Student: The target is a DUF2624 domain-containing protein from Bacillaceae, with this sequence: MNIYHKIVNQKIKTITVDELLSYSSKYDISLTRPQAQKAIKYLKSKADTKIDIFDSEERKKLLKEIAKVTSPEVARQLNILFNEFTK

The starting minibinder is: SNKVLRKMIAGVITLLSDFLAKGNLTKKELEEFEAMLKRMIKFFKRRKKKSTDPEERRILQDAIEKLEALLKEAQRRIRNA

The two are predicted to dock like this:
Amino acid sequence: MNIYHKIVNQKIKTITVDELLSYSSKYDISLTRPQAQKAIKYLKSKADTKIDIFDSEERKKLLKEIAKVTSPEVARQLNILFNEFTK
Amino acid sequence: SNKVLRKMIAGVITLLSDFLAKGNLTKKELEEFEAMLKRMIKFFKRRKKKSTDPEERRILQDAIEKLEALLKEAQRRIRNA
Repeated sequence: MNIYHKIVNQKIKTITVDELLSYSSKYDISLTRPQAQKAIKYLKSKADTKIDIFDSEERKKLLKEIAKVTSPEVARQLNILFNEFTK
Repeated sequence: SNKVLRKMIAGVITLLSDFLAKGNLTKKELEEFEAMLKRMIKFFKRRKKKSTDPEERRILQDAIEKLEALLKEAQRRIRNA
């Protein structure tokens, strides 16, 4: 459990806006550059928070916050990816 | 879709491979990484067993093999730590 936070935080530490936009295009997420900037800022602010994305309630809370900083559509698209991965 | 699943798995495996390759993990962290890999392999094996889609089964089998390779490398590092 604890190690996946380190893996994610290590990636967040180095990720750029251009890299996040590249991922969004690869995964068909409708993310604009301003939204990517806000998303990166939000993710860095949560780096020390122990969030379990496999817990339904914690995941829902995270997606709600992502919707606020980006859009409801981005959050919906991320939820689709998670569901596809965890089927 | 199977295209999305394939892309996500490739991205996750790349992320995990890059993380392990940095080589700055303590023995305790390597053991946590090993445990995480075992859980992921078990999860994908269960999903593959339930799947009736031949393409999905092939995608999952490839993922399992790649995760098992990462697992062997993590175990090797634990032994040498």

Tutor: Every structure and outcome here is a computer prediction, and none comes from measured binding.

Student: In the first round, what does F19→Q in the binder do to predicted binding?

Tutor: Predicted binding becomes weaker. The F19 ring in helix 1 lies against target I3, K6, I7 and Q10, while glutamine reaches only I7, and neighboring contacts fall away too. This patch seems to need a large nonpolar group. The starting design stays the reference, the best so far, on which each round builds.

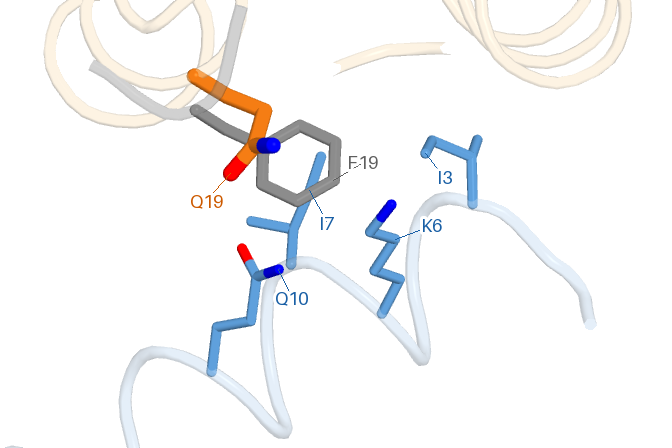
F19→Q beside target I3, K6, I7 and Q10, with the old side chain gray, the new one orange and the target's residues blue. The close-ups each come from a single predicted structure, whose polar contacts are dashed; the text follows the consensus of the predictions, so the two can differ.

Student: Would L5→H disrupt modelled binding?

Tutor: Yes, the model weakens it, so L5 stays. This helix 1 leucine only grazes target E84 and F85. Histidine settles against E84, but binder S1 loses its backbone hydrogen bond to that residue.

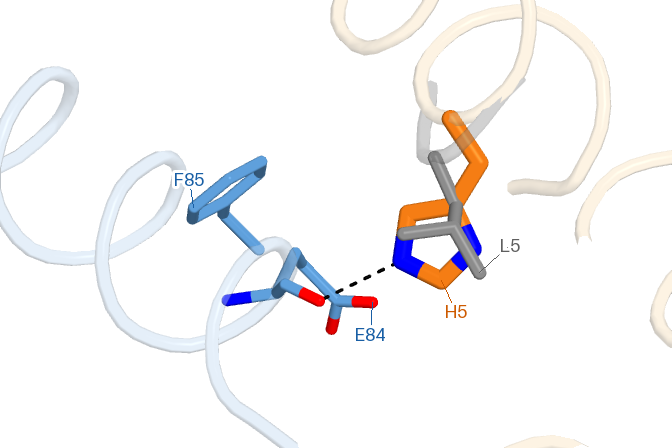
L5→H with target E84 and F85.

Student: Would K22→P with R47→N be expected to raise or lower binding?

Tutor: Lower it sharply, the prediction suggests, so neither is kept. Binder K22 leaves target Q10. In helix 2, R47 hydrogen-bonds to the backbone of target E84 and F85, forms a salt bridge with E84 and rests on K87; the short, neutral asparagine does none of this. Either mutation could contribute.

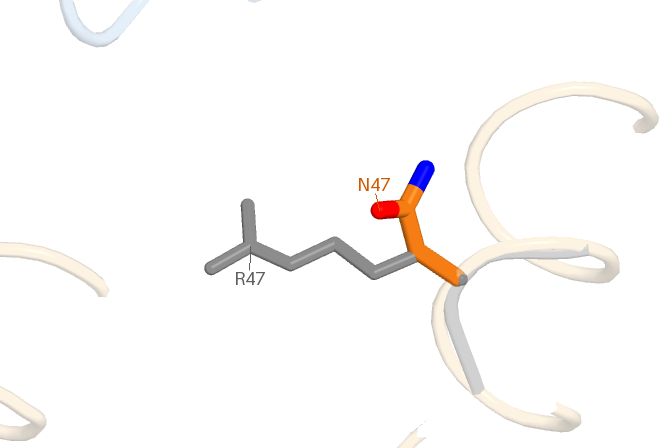
R47→N, with the old binder laid onto the new pose and no target residue near enough to draw.

Student: What consequence does E29→D have?

Tutor: Essentially none is predicted, and the reference stands. The shorter acid in helix 2 lets go of target I3 but keeps the salt bridge to target K6, suggesting that charge matters more than reach.

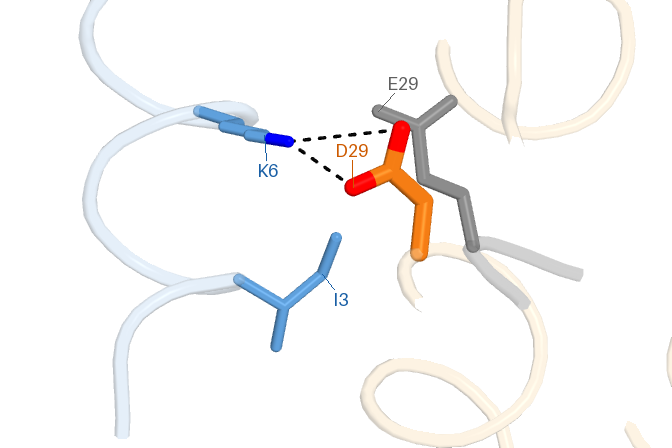
E29→D with target I3 and K6.

Student: Would L5→F be predicted to disrupt binding?

Tutor: No, modelled binding looks undisturbed, though with no gain L5 stays. Phenylalanine also just brushes target E84 and F85, and binder I9 gains contact with F85. The hydrogen bond from binder S1 disappears again, so that loss alone cannot explain the histidine result.

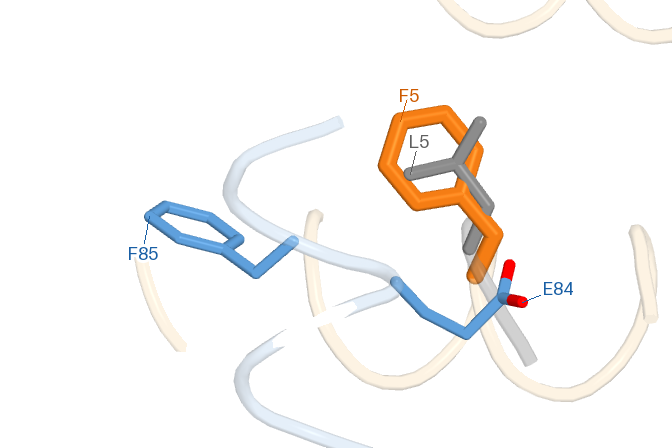
L5→F with target E84 and F85.

Student: Is F44→V expected to raise or lower binding?

Tutor: Lower it, by the prediction, and the mutation is dropped. F44 in helix 2 rests against target F85, which the smaller valine apparently cannot reach. Binder R47 also loses its salt bridge to target E84.

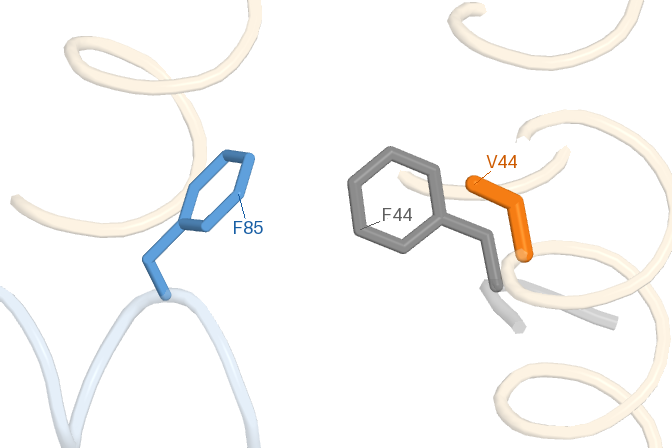
F44→V with target F85.

Student: What happens with V12→A and F19→L together?

Tutor: Predicted binding becomes much weaker, and both are discarded. In the reference, V12 touches target F85 and F19 covers the patch around target I7. Shrinking both may remove too much nonpolar surface, but the variant has no reliable placement from which to read contacts.

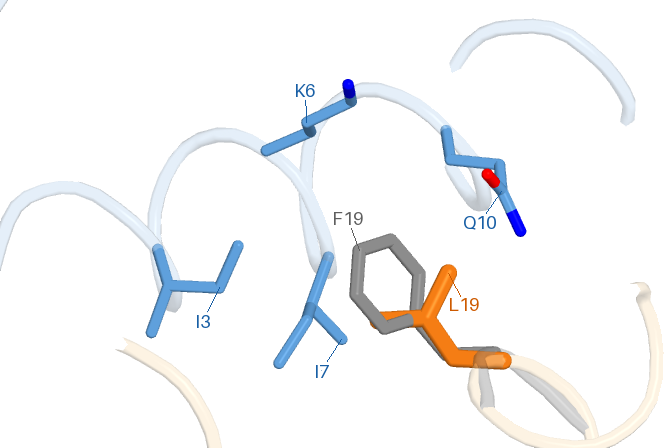
F19→L, with the variant laid onto the earlier design's pose, beside target I3, K6, I7 and Q10.

Student: Would A10→D with T14→E disrupt computed binding?

Tutor: No, the pair enhances predicted binding and enters the reference. Neither helix 1 position holds a lasting target contact, before or after. Elsewhere, binder V4 meets target E84 and binder I9 meets target F85. Added negative charge may suit the lysine-rich target, but the contacts don't establish why this helps.

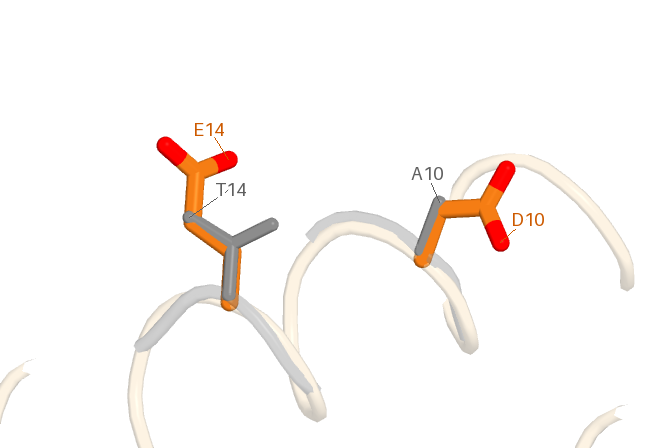
A10→D and T14→E, with no target residue near enough to draw.

Student: Against this new reference, would I9→R with F19→Q be expected to raise or lower binding?

Tutor: Lower it greatly, according to the model, so both go. Arginine gives up I9's contact with target F85. Glutamine keeps target I7 and hydrogen-bonds to Q10, but leaves I3 and K6. A polar bond seems a poor trade for nonpolar coverage, though the two mutations share the result.

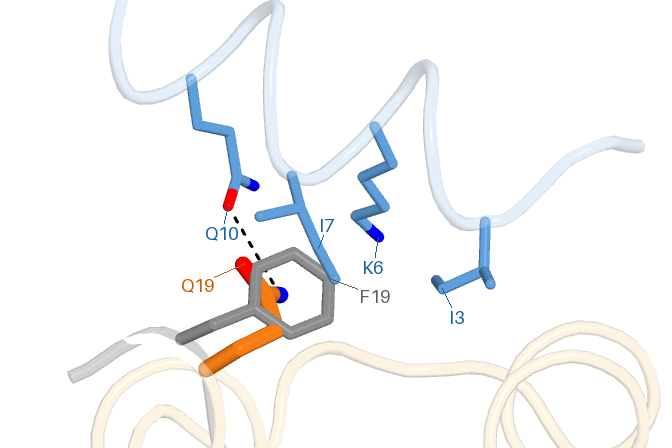
F19→Q with target I3, K6, I7 and Q10.

Student: What does F43→E do?

Tutor: Computed binding is about unchanged, and F43 remains. Glutamate loses this helix 2 ring's contact with target T86, which therefore looks dispensable.

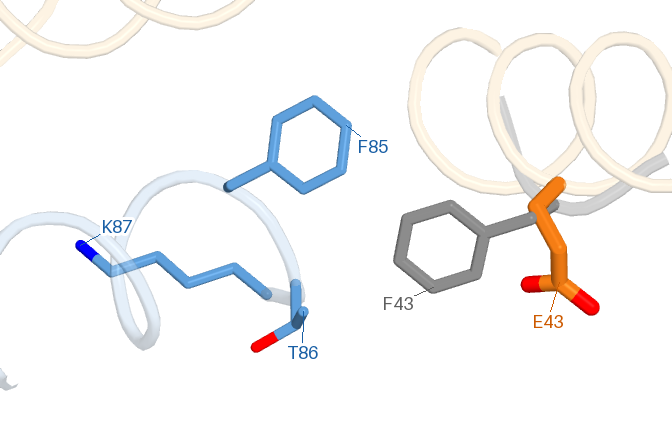
F43→E with target F85, T86 and K87.

Student: Would E32→D disrupt predicted binding?

Tutor: No, it looks undisturbed in the model, and the reference holds. Both acids touch target I3 from helix 2, so the extra length seems unnecessary.

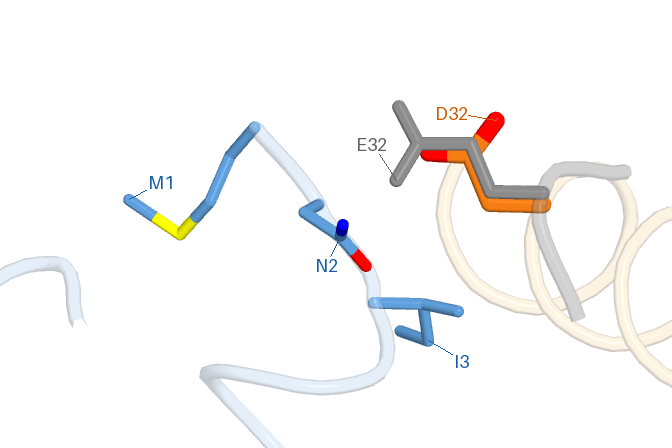
E32→D with target M1, N2 and I3.

Student: Is M8→Y with E32→I predicted to raise or lower binding?

Tutor: A steep drop is expected, and neither is kept. M8 in helix 1 nestles among target Y27, L81 and F85; tyrosine retains only F85, and binder S1, L5 and I9 lose contacts nearby. Isoleucine still touches target I3. The rigid ring may fit poorly, though it isn't tested alone.

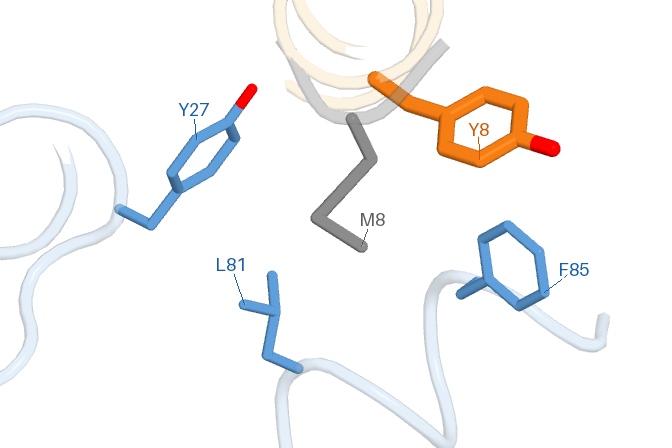
M8→Y with target Y27, L81 and F85.

Student: What consequence do M8→A and E32→Q have?

Tutor: Predicted binding becomes stronger, and this is the new reference. Alanine leaves target Y27 but keeps L81 and F85, while glutamine stays on target I3. Binder K7 loses backbone hydrogen bonds, yet V4 reaches target L81, and binder E14 and D18 form salt bridges with target K26 and K11, respectively. A smaller residue 8 may let helix 1 settle differently, but the credit belongs to the pair.

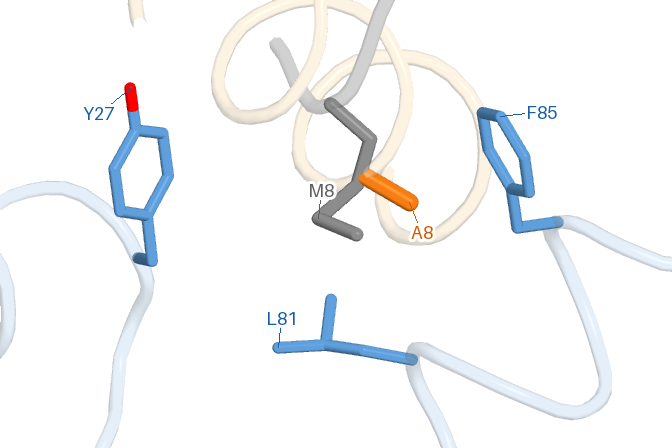
M8→A with target Y27, L81 and F85.

Student: Would E29→A with F33→H disrupt modelled binding?

Tutor: Yes, severely in the prediction, so both are rejected. Alanine cannot form the salt bridge to target K6. In helix 2, F33 covers target I3 and I7, whereas the more polar histidine keeps only I7. Binder L15 and L16 also leave I7, and F19 leaves I3, as though the nonpolar cluster loosens.

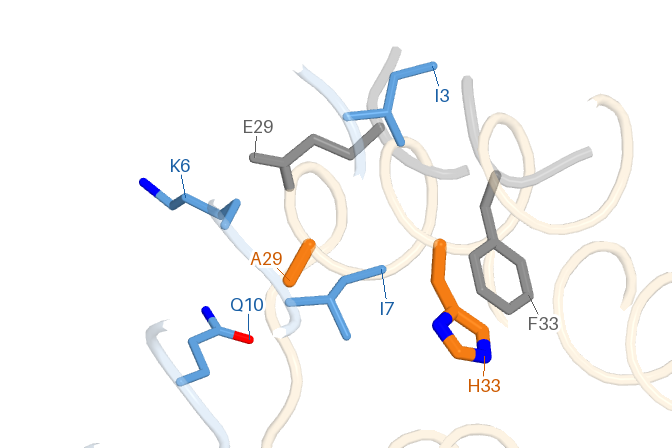
F33→H and E29→A with target I3, K6, I7 and Q10.

Student: Would G11→R with F33→L be expected to raise or lower binding?

Tutor: Lower it a great deal, the prediction indicates, and the reference stays. The model finds no dependable pose. Binder G11 sits just by target Y27, and arginine there might be repelled by target K11, while leucine removes the ring covering target I3 and I7. Both explanations are guesses.

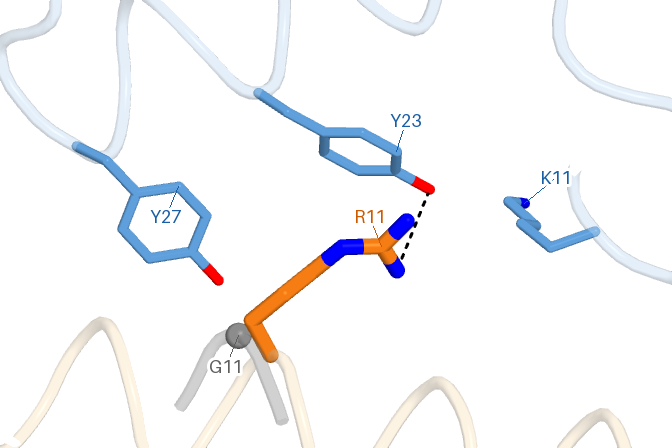
G11→R with target K11, Y23 and Y27.

Student: What does K22→P do alone?

Tutor: Modelled binding becomes weaker, so K22 stays. In this reference the lysine lies near the like charge of target K11, and proline only skims target Q10. Removing repulsion ought to help, but proline lacks a backbone amide hydrogen and may distort the end of helix 1.

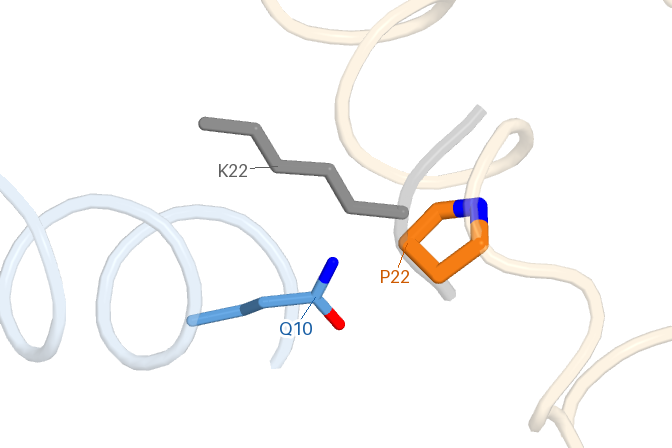
K22→P with target Q10.

Student: Would L25→M with E29→R be expected to disrupt binding?

Tutor: Yes, predicted binding falls heavily, and neither is retained. No trustworthy pose emerges. Binder L25, in a loop, has only slight contact with target K6, but E29 forms a salt bridge with it. Reversing that charge is a plausible cause, though methionine may contribute.

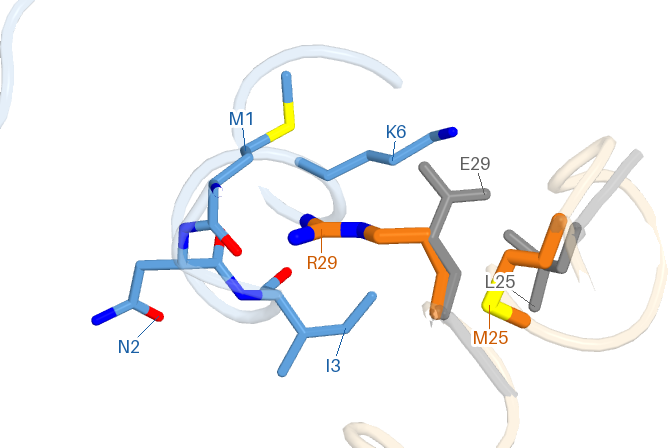
E29→R and L25→M, with the variant laid onto the earlier design's pose, beside target M1, N2, I3 and K6.

Student: On the present reference, would F44→V be predicted to raise or lower binding?

Tutor: Lower it, this time by a large predicted margin, so F44 stays. Valine again loses target F85. With binder M8 now alanine, the ring may matter more, although the contacts don't show why the penalty grows.

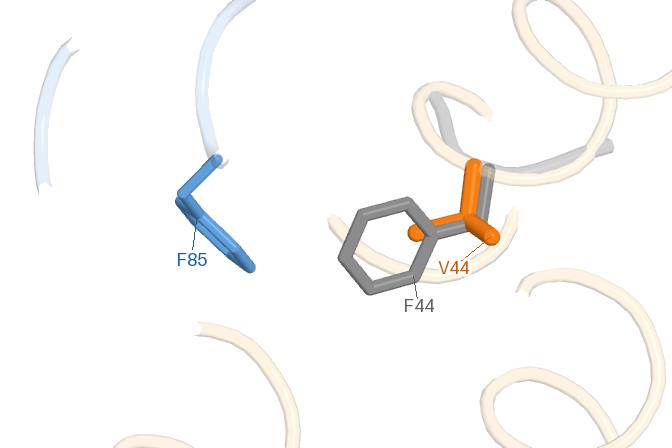
F44→V with target F85.

Student: What consequence does G11→I have?

Tutor: Predicted binding becomes stronger, and the mutation is kept. Glycine hardly reaches target Y27, while isoleucine lies against it, probably filling a gap with nonpolar surface. Binder K7 loses a salt bridge to target D28, but hydrogen-bonds to the backbone of target Y27 and touches L81.

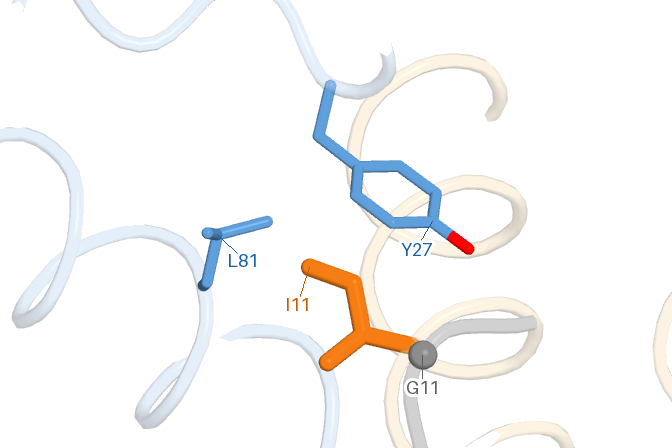
G11→I with target Y27 and L81.

Student: Which design is best overall?

Tutor: This last one, carrying M8→A, A10→D, G11→I, T14→E and E32→Q. It is predicted to bind far better than the start, with a confidently modelled interface. Its sequence is: SNKVLRKAIDIVIELLSDFLAKGNLTKKELEQFEAMLKRMIKFFKRRKKKSTDPEERRILQDAIEKLEALLKEAQRRIRNA

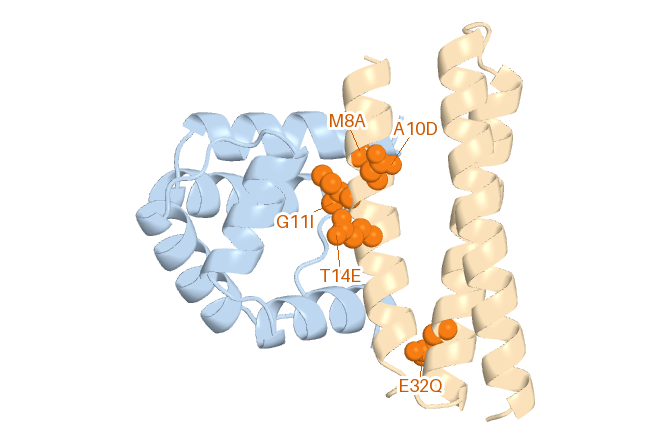
The final complex, with the target pale blue, the binder pale orange and side chains that differ from the start as orange spheres.

Student: So what does this target want from a binder?

Tutor: The predictions favor nonpolar cover in three places. Target I3 and I7 take the rings of binder F19 and F33, flanked by L15 and M36. Target L81 and F85 take a small A8, with F44, I9 and V12 against F85. Target Y27 takes an isoleucine at binder position 11.

Around these, they favor complementary charges: an acid at binder 29 for target K6, binder E14 for target K26, binder D18 for target K11, and binder R47 for target E84. Binder position 43 tolerates glutamate, and 32 tolerates aspartate and carries glutamine in the best design.

They disfavor glutamine at binder 19, valine at 44, histidine at 5 and proline at 22. Tyrosine at 8, arginine at 9, 11 or 29, smaller residues at 12, 19, 33 or 47, and alanine at 29 also look risky, although that evidence comes from paired mutations.